The site on this MarR family transcriptional regulator poses a mixed chemical problem: acidic and basic side chains lie among nonpolar patches on its helices, beside a loop with exposed backbone groups. A binder has to cover such a surface while compensating the polar groups it takes out of water. The starting design is a helical minibinder of 68 residues.

Target sequence: MDAPRWLDEREERAWRGYRRMRRLLDLELARELAQDAGLSEPDYDVLSDLSETPDQRLRLSELADRMLWSRSRLSHHLTRMQQRGLVTREECASDGRGSVIALTPAGRRAIEAAAPGHVAAVRRHLIDLLTPDEIEALGALTHRVVDHLTAPARPGDDRPRRAAPTPAGPEL

Starting binder sequence: SLTPREAYEEGARELYNSMLPEDRPEFLKWLKESYEAIKAAGITPEDEIYSEMGRRVWLRGILYSLKR

A model of the two together, with the target as the first chain:
Amino acid sequence: MDAPRWLDEREERAWRGYRRMRRLLDLELARELAQDAGLSEPDYDVLSDLSETPDQRLRLSELADRMLWSRSRLSHHLTRMQQRGLVTREECASDGRGSVIALTPAGRRAIEAAAPGHVAAVRRHLIDLLTPDEIEALGALTHRVVDHLTAPARPGDDRPRRAAPTPAGPEL
Amino acid sequence: SLTPREAYEEGARELYNSMLPEDRPEFLKWLKESYEAIKAAGITPEDEIYSEMGRRVWLRGILYSLKR
């Protein structure tokens, strides 16, 4: 068996920096969103996605796909959001198409109130720290990795194909 | 003091011009579908339709800046 190709010093530093930045940034943005708007990041994501549709509605399955969550995890979260008056469930007929999630007037107001401050926090904690060249590099590298991770399996690849995303726990 | 239609049109033009060219066709379709969805929901006075369209465009612009 061949030895793994270890990270060199520059590669290890970059990886460690990225991992630490991701964790700290996620925590800070979530903290400020909760304090300033009373929303969790998943609340914000649900409300944002619904508000961007013409009829302010999405199927549960579509919303789960956009969030990269299992339908079960999302269903539990939506129950809590519904109890807070932010969304409603509209049941489809017995044709098996599943629940449709709709934005309420209160949910609409919540995302309208939260969105400007959330943009400002992303600017304050990341974007405004970067030069224009660094912004361009960040866009290029992140898109490259996302494209790789979302590409379909190549013909002739004998590794087992990945099953549907694992719903193994809350997203960090 | 713009009318609701004028405010909507100004906001939509500004957002359209700030968008990546590849996002513009979907945005134009979304404008048309949103207008029809608002009417289908029973909002019929034109000033009220355009007020709602203006709010949606404003929100879409803020959200677009985070998602681009």
């Amino acid at each position: 068996m061949d030895a793994p190709r270890w990270l060199d010093e520059r590669e290890e530093r970059a990886w460690r920096g990225y991992r630490r930045m991701r964790r700290l940034l996620d925590l800070e943005l979530a903290r400020e969103l909760a304090q300033d708007a009373g929303l969790s990041e998943p609340d914000y994501d649900v409300l944002s996605d619904l508000s961007e549709t013409p009829d302010q509605r999405l199927r549960l399955s579509e919303l789960a796909d956009r969030m990269l969550w299992s339908r079960s995890r999302l269903s539990h979260h939506l129950t809590r959001m519904q109890q807070r008056g932010l969304v409603t469930r509209e049941e489809c007929a017995s044709d098996g198409r599943g629940s449709v999630i709709a934005l309420t007037p209160a949910g609409r107001r919540a995302i309208e109130a939260a969105a400007p401050g959330h943009v400002a926090a992303v600017r304050r904690h990341l974007i405004d720290l970067l030069t224009p060249d660094e912004i361009e590099a960040l866009g290029a590298l992140t898109h490259r990795v996302v494209d790789h991770l979302t590409a379909p399996a190549r013909p002739g690849d004998d590794r087992p194909r990945r099953a549907a995303p694992t719903p193994a726990g809350p997203e960090l | 003091s713009l009318t609701p239609r004028e405010a909507y049109e100004e906001g939509a033009r500004e957002l359209y011009n700030s968008m990546l060219p590849e996002d513009r066709p979907e945005f134009l379709k979304w404008l048309k579908e949103s207008y029809e969805a608002i009417k289908a929901a029973g909002i019929t006075p034109e000033d009220e339709i355009y007020s709602e369209m203006g709010r949606r465009v404003w929100l879409r612009g803020i959200l677009y800046s985070l998602k681009r």

Each step makes one or more replacements in the template, meaning the best binder so far. All structures, and all gains, losses and ties in binding, are computed rather than measured.

Step 1 tests E26K, and the computed result is much weaker binding. Binder Glu26, in helix 2, has no persistent contact with the target, and the lysine variant cannot be placed reliably, so contacts do not explain the loss. The starting design remains the template.

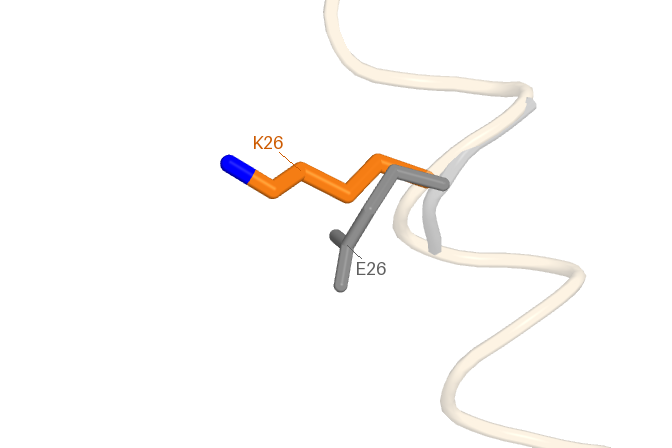
E26K is overlaid on the template's pose, with the old side chain gray and the new one orange; target residues, otherwise blue, are too distant to be drawn. Each close-up shows one of several predicted models, with close polar atoms joined by dashes; a bond that most other predictions lack is treated as absent in the text.

In step 2, our model suggests that W30F strongly hinders recognition of the target. Binder Trp30, in helix 2, hydrogen-bonds to the backbone of target Glu52 and rests against target Pro54. Phenylalanine lacks the indole NH needed for that bond, which may be why no dependable binding mode emerges in this background. The replacement is dropped.

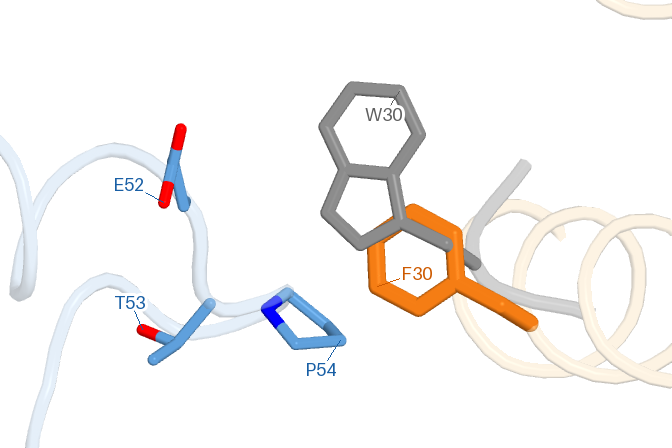
W30F is overlaid on the template's pose beside target Glu52, Thr53 and Pro54.

When A41Q is introduced into the template in step 3, predicted binding holds about steady. Neither alanine nor glutamine at this helix 2 position engages the target consistently. Elsewhere, binder Lys67 stops packing against target Glu52, at no evident cost. The template keeps Ala41.

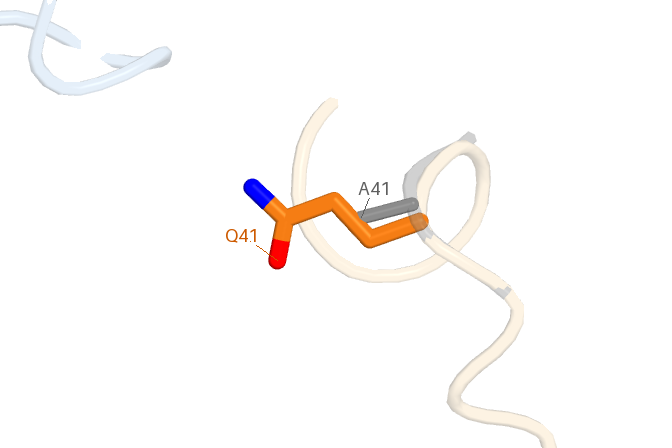
A41Q is shown with no target residue near enough to be drawn.

Step 4, S34L, counts as a predicted gain for binding. Serine and leucine both only graze target Pro54 from helix 2, but binder Arg56 acquires hydrogen bonds to the backbone of target Ser51 and Thr53. The benefit therefore looks indirect: leucine, more hydrophobic and a better helix former, may settle the binder so that Arg56 meets the target loop more closely. S34L enters the template.

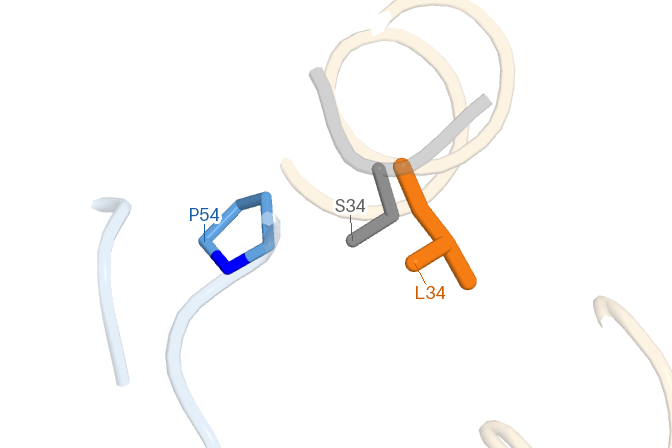
S34L is shown beside target Pro54.

With R56Q in place in step 5, the binder is predicted to fall far short of the template. Binder Arg56, in helix 3, hydrogen-bonds to the backbone of target Ser51, Thr53 and Pro54 and lies against target Gln56, although it sits near the like charge of target Arg108. The glutamine variant has no trustworthy placement. A shorter, neutral amide probably cannot reproduce the guanidinium group's bonds to backbone carbonyls, and any relief of repulsion does not appear to compensate. Arg56 stays.

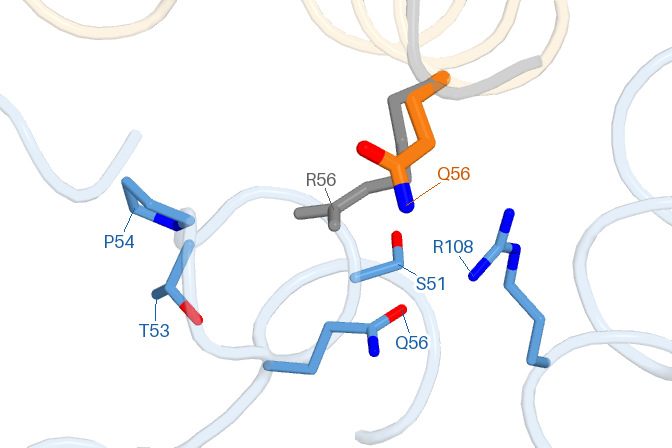
R56Q is overlaid on the template's pose with target Ser51, Thr53, Pro54, Gln56 and Arg108.

Step 6 pairs E33M with A37R, and together they seem binding-neutral in the model. Binder Glu33 and Ala37 both touch target Pro54 from helix 2, as do Met33 and Arg37. The proline ring apparently accepts aliphatic carbons from quite different side chains, though offsetting effects cannot be excluded. Neither replacement is kept.

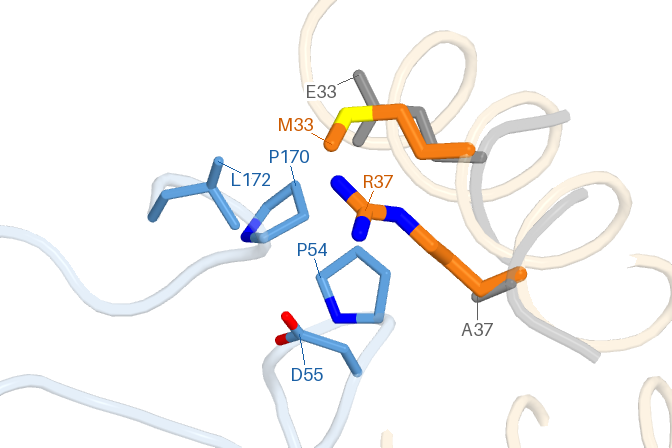
E33M and A37R are shown with target Pro54, Asp55, Pro170 and Leu172.

For I62K, in step 7, the computation gives much weaker binding. Binder Ile62, in helix 3, covers target Ala115 and Pro116, whereas the lysine variant yields no well-defined complex. These nonpolar side chains offer an ammonium group no partner, so the cost of burying a charge is a likely cause. The template retains Ile62.

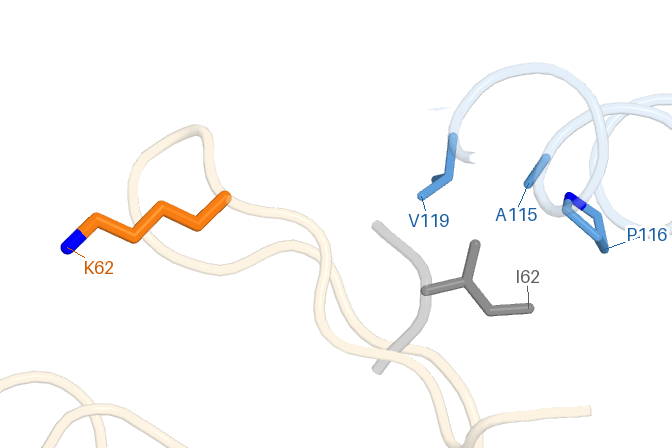
I62K is overlaid on the template's pose with target Ala115, Pro116 and Val119.

In step 8, our model suggests that R56N and S65F together hinder recognition. Binder Asn56 hydrogen-bonds to target Arg108, but gives up the arginine's backbone bonds and its contact with target Gln56. Binder Ser65 brushes target Val119, while Phe65 finds no lasting partner, and binder Leu59 loses target Ile111. The missing backbone bonds are a plausible cause, in line with R56Q, but the two replacements cannot be separated. Both are discarded.

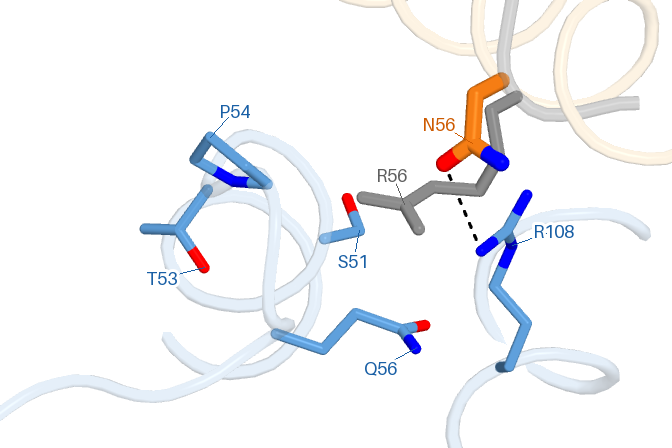
R56N is shown with target Ser51, Thr53, Pro54, Gln56 and Arg108.

When R56V is introduced in step 9, predicted binding declines sharply. Valine's side chain cannot donate the hydrogen bonds that binder Arg56 makes to the target backbone, and the variant's position on the target is uncertain. Taken with glutamine and asparagine, this suggests that the position needs both length and hydrogen-bond donors. The template is unchanged.

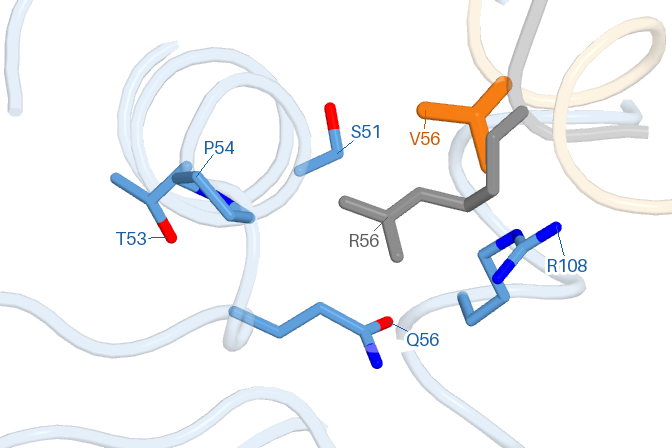
R56V is shown with target Ser51, Thr53, Pro54, Gln56 and Arg108.

Step 10, L59M, is best described as neutral for predicted binding. Binder Leu59, in helix 3, sits against target Ile111 and Glu112. Methionine keeps both and extends to target Ala115, while binder Trp58 loses its contact with target Glu112. The gain and loss may roughly cancel, and Leu59 is retained.

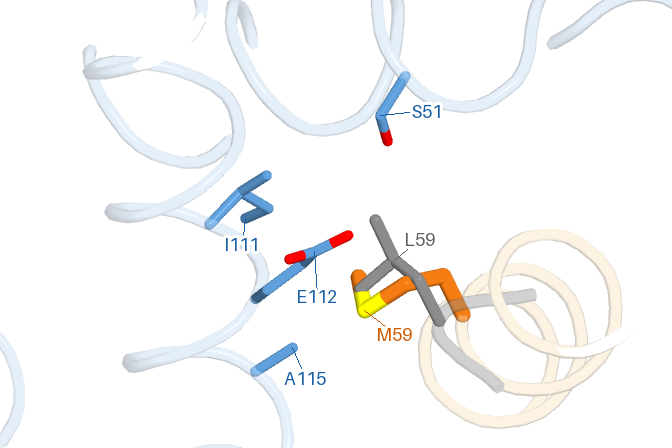
L59M is shown with target Ser51, Ile111, Glu112 and Ala115.

Step 11 returns to W30F, and with it in place the binder is predicted to outperform the template. The hydrogen bond from binder Trp30 to the target Glu52 backbone disappears, but Phe30 lies along target Glu52 and Thr53 as well as Pro54. Binder Arg60 gains contact with target Glu52, and binder Leu63 with target Ile111.

The only sequence difference from the unfavorable variant of step 2 is Leu34, one helical turn away. Leucine may support the smaller ring in a way that serine cannot, letting closer packing outweigh the lost bond. W30F joins S34L in the template.

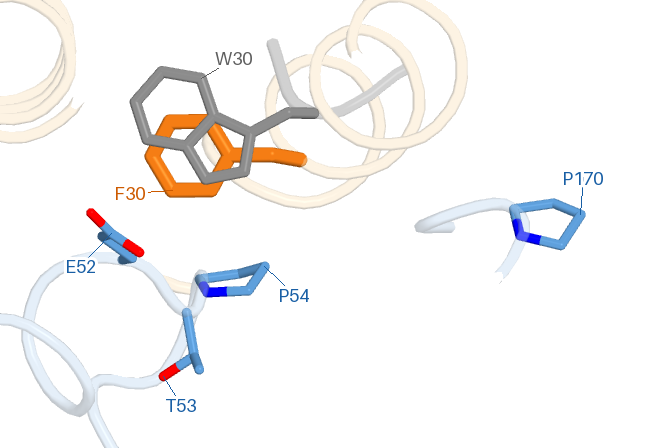
W30F is shown with target Glu52, Thr53, Pro54 and Pro170.

In step 12, L63F seems to hurt modelled binding severely. Binder Leu63, in helix 3, fits among target Tyr44, Ser48 and Ile111, and no convincing arrangement is found with phenylalanine. Both residues are hydrophobic, so the likely difficulty is a rigid ring too large for the space. The replacement is rejected.

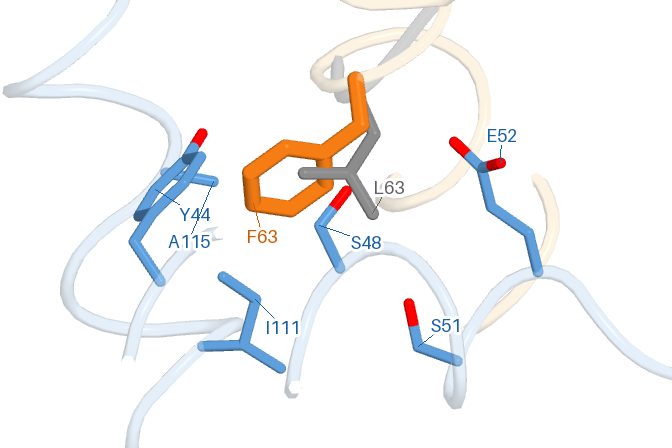
L63F is overlaid on the template's pose with target Tyr44, Ser48, Ser51, Glu52, Ile111 and Ala115.

Step 13 makes E33T, for which computed binding is far weaker. Binder Glu33 leans on target Pro54, but the threonine variant cannot be positioned with confidence. Methionine is tolerated here alongside A37R in step 6, so loss of charge alone is a doubtful explanation. Short, β-branched threonine may instead reach the proline poorly or destabilize helix 2. Glu33 stays.

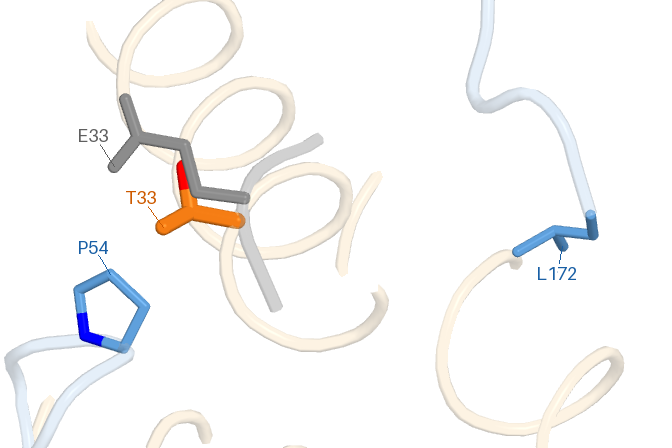
E33T is shown with target Pro54 and Leu172.

In step 14, our model suggests that L63V and K67R together enhance recognition. Binder Val63 keeps leucine's contacts with target Ser48 and Ile111 and exchanges target Tyr44 for Glu52. Binder Lys67, in the terminal loop, forms salt bridges in the starting design but has no stable contact in the current template, whereas Arg67 pairs with target Glu52. Binder Leu59 also gains target Ser51, and binder Arg56 no longer presses against target Arg108. A smaller nonpolar side chain and a new salt bridge could each suit this tight, acidic region, and neither can be credited alone. Both enter the template.

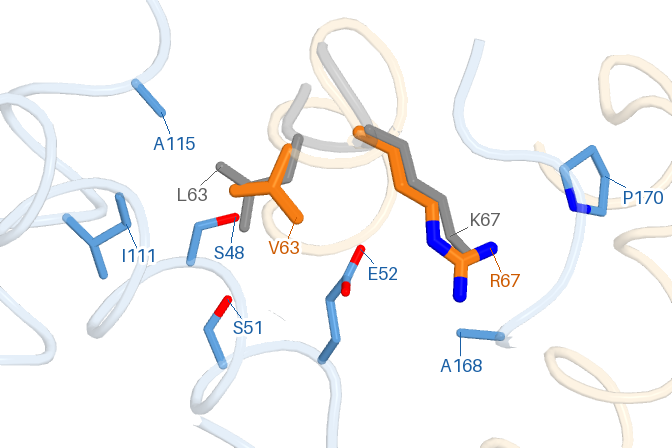
L63V and K67R are shown with target residues including Ser48, Ser51, Glu52, Ile111 and Ala115.

When E26K is introduced into this template in step 15, predicted binding declines steeply. Binder Glu26 still has no regular partner on the target. Lys26 touches target Glu171, near the C terminus, while binder Val63 loses target Ile111. These small shifts hardly account for the size of the effect. Since step 1 gives the same result, the charge reversal may disturb the binder's own structure or electrostatics. Glu26 is kept.

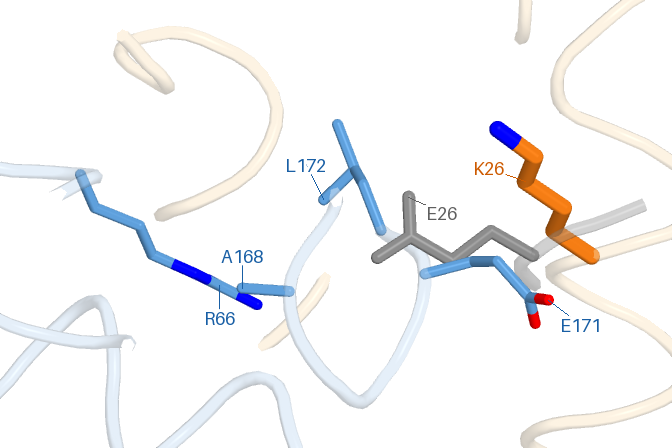
E26K is shown with target Arg66, Ala168, Glu171 and Leu172.

Step 16, S65E, counts as a large predicted loss for binding. Binder Ser65, in helix 3, now rests on target Val119. Glutamate does too, but binder Val63 again loses target Ile111. A carboxylate beside a nonpolar side chain may be poorly solvated and shift the helix, although the contacts do not establish this. The template keeps Ser65.

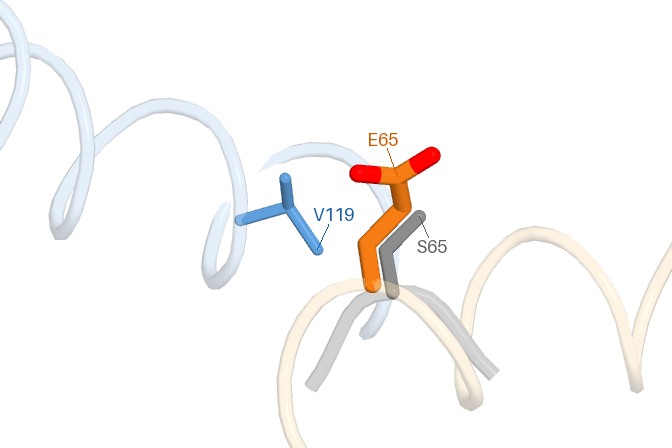
S65E is shown beside target Val119.

The best design overall is that of step 14, carrying W30F, S34L, L63V and K67R. It is predicted to bind far better than the starting design, and its interface is modelled with confidence.

Final binder sequence: SLTPREAYEEGARELYNSMLPEDRPEFLKFLKELYEAIKAAGITPEDEIYSEMGRRVWLRGIVYSLRR

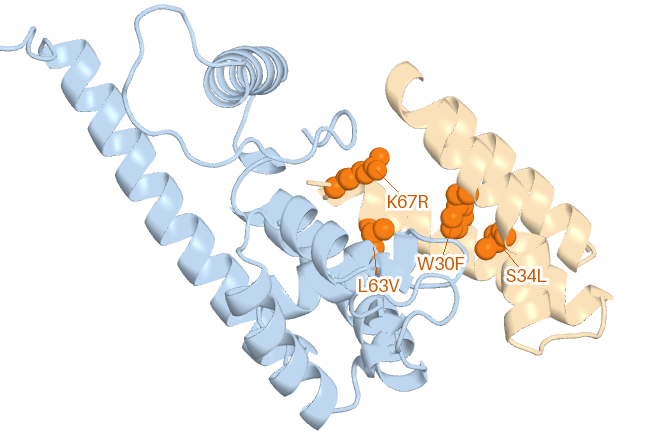
The final complex is shown with the target pale blue, the binder pale orange and the side chains that differ from the start as orange spheres.

The predictions favor a binder that holds the target loop around Pro54 and lays helix 3 along the neighboring target helices. At the loop they favor arginine at binder position 56, bonded to the target backbone, over glutamine, asparagine or valine. Binder positions 30, 33 and 37 surround the proline. Position 30 does best with phenylalanine, provided that leucine occupies position 34, and position 33 appears to prefer a long, unbranched side chain.

Along helix 3, the modelled interface is largely nonpolar: binder Trp58, Leu59, Ile62, Val63 and Leu66 cover a target surface that includes Ile111, Ala115, Pro116, Val119 and Val122. Complementary charges border it. Binder Glu52 pairs with target Arg108, binder Arg55 with target Glu112, and binder Arg68 with target Asp45 and Asp49, although no step tests these pairs. Binder Arg67, bridging to target Glu52, is favored in combination with the compact Val63.

The predictions argue against lysine at binder positions 26 and 62, threonine at 33, phenylalanine at 63 and glutamate at 65. They also favor judging each replacement in its current background, since residues with little direct contact can change the computed outcome, and a neighbor can reverse it.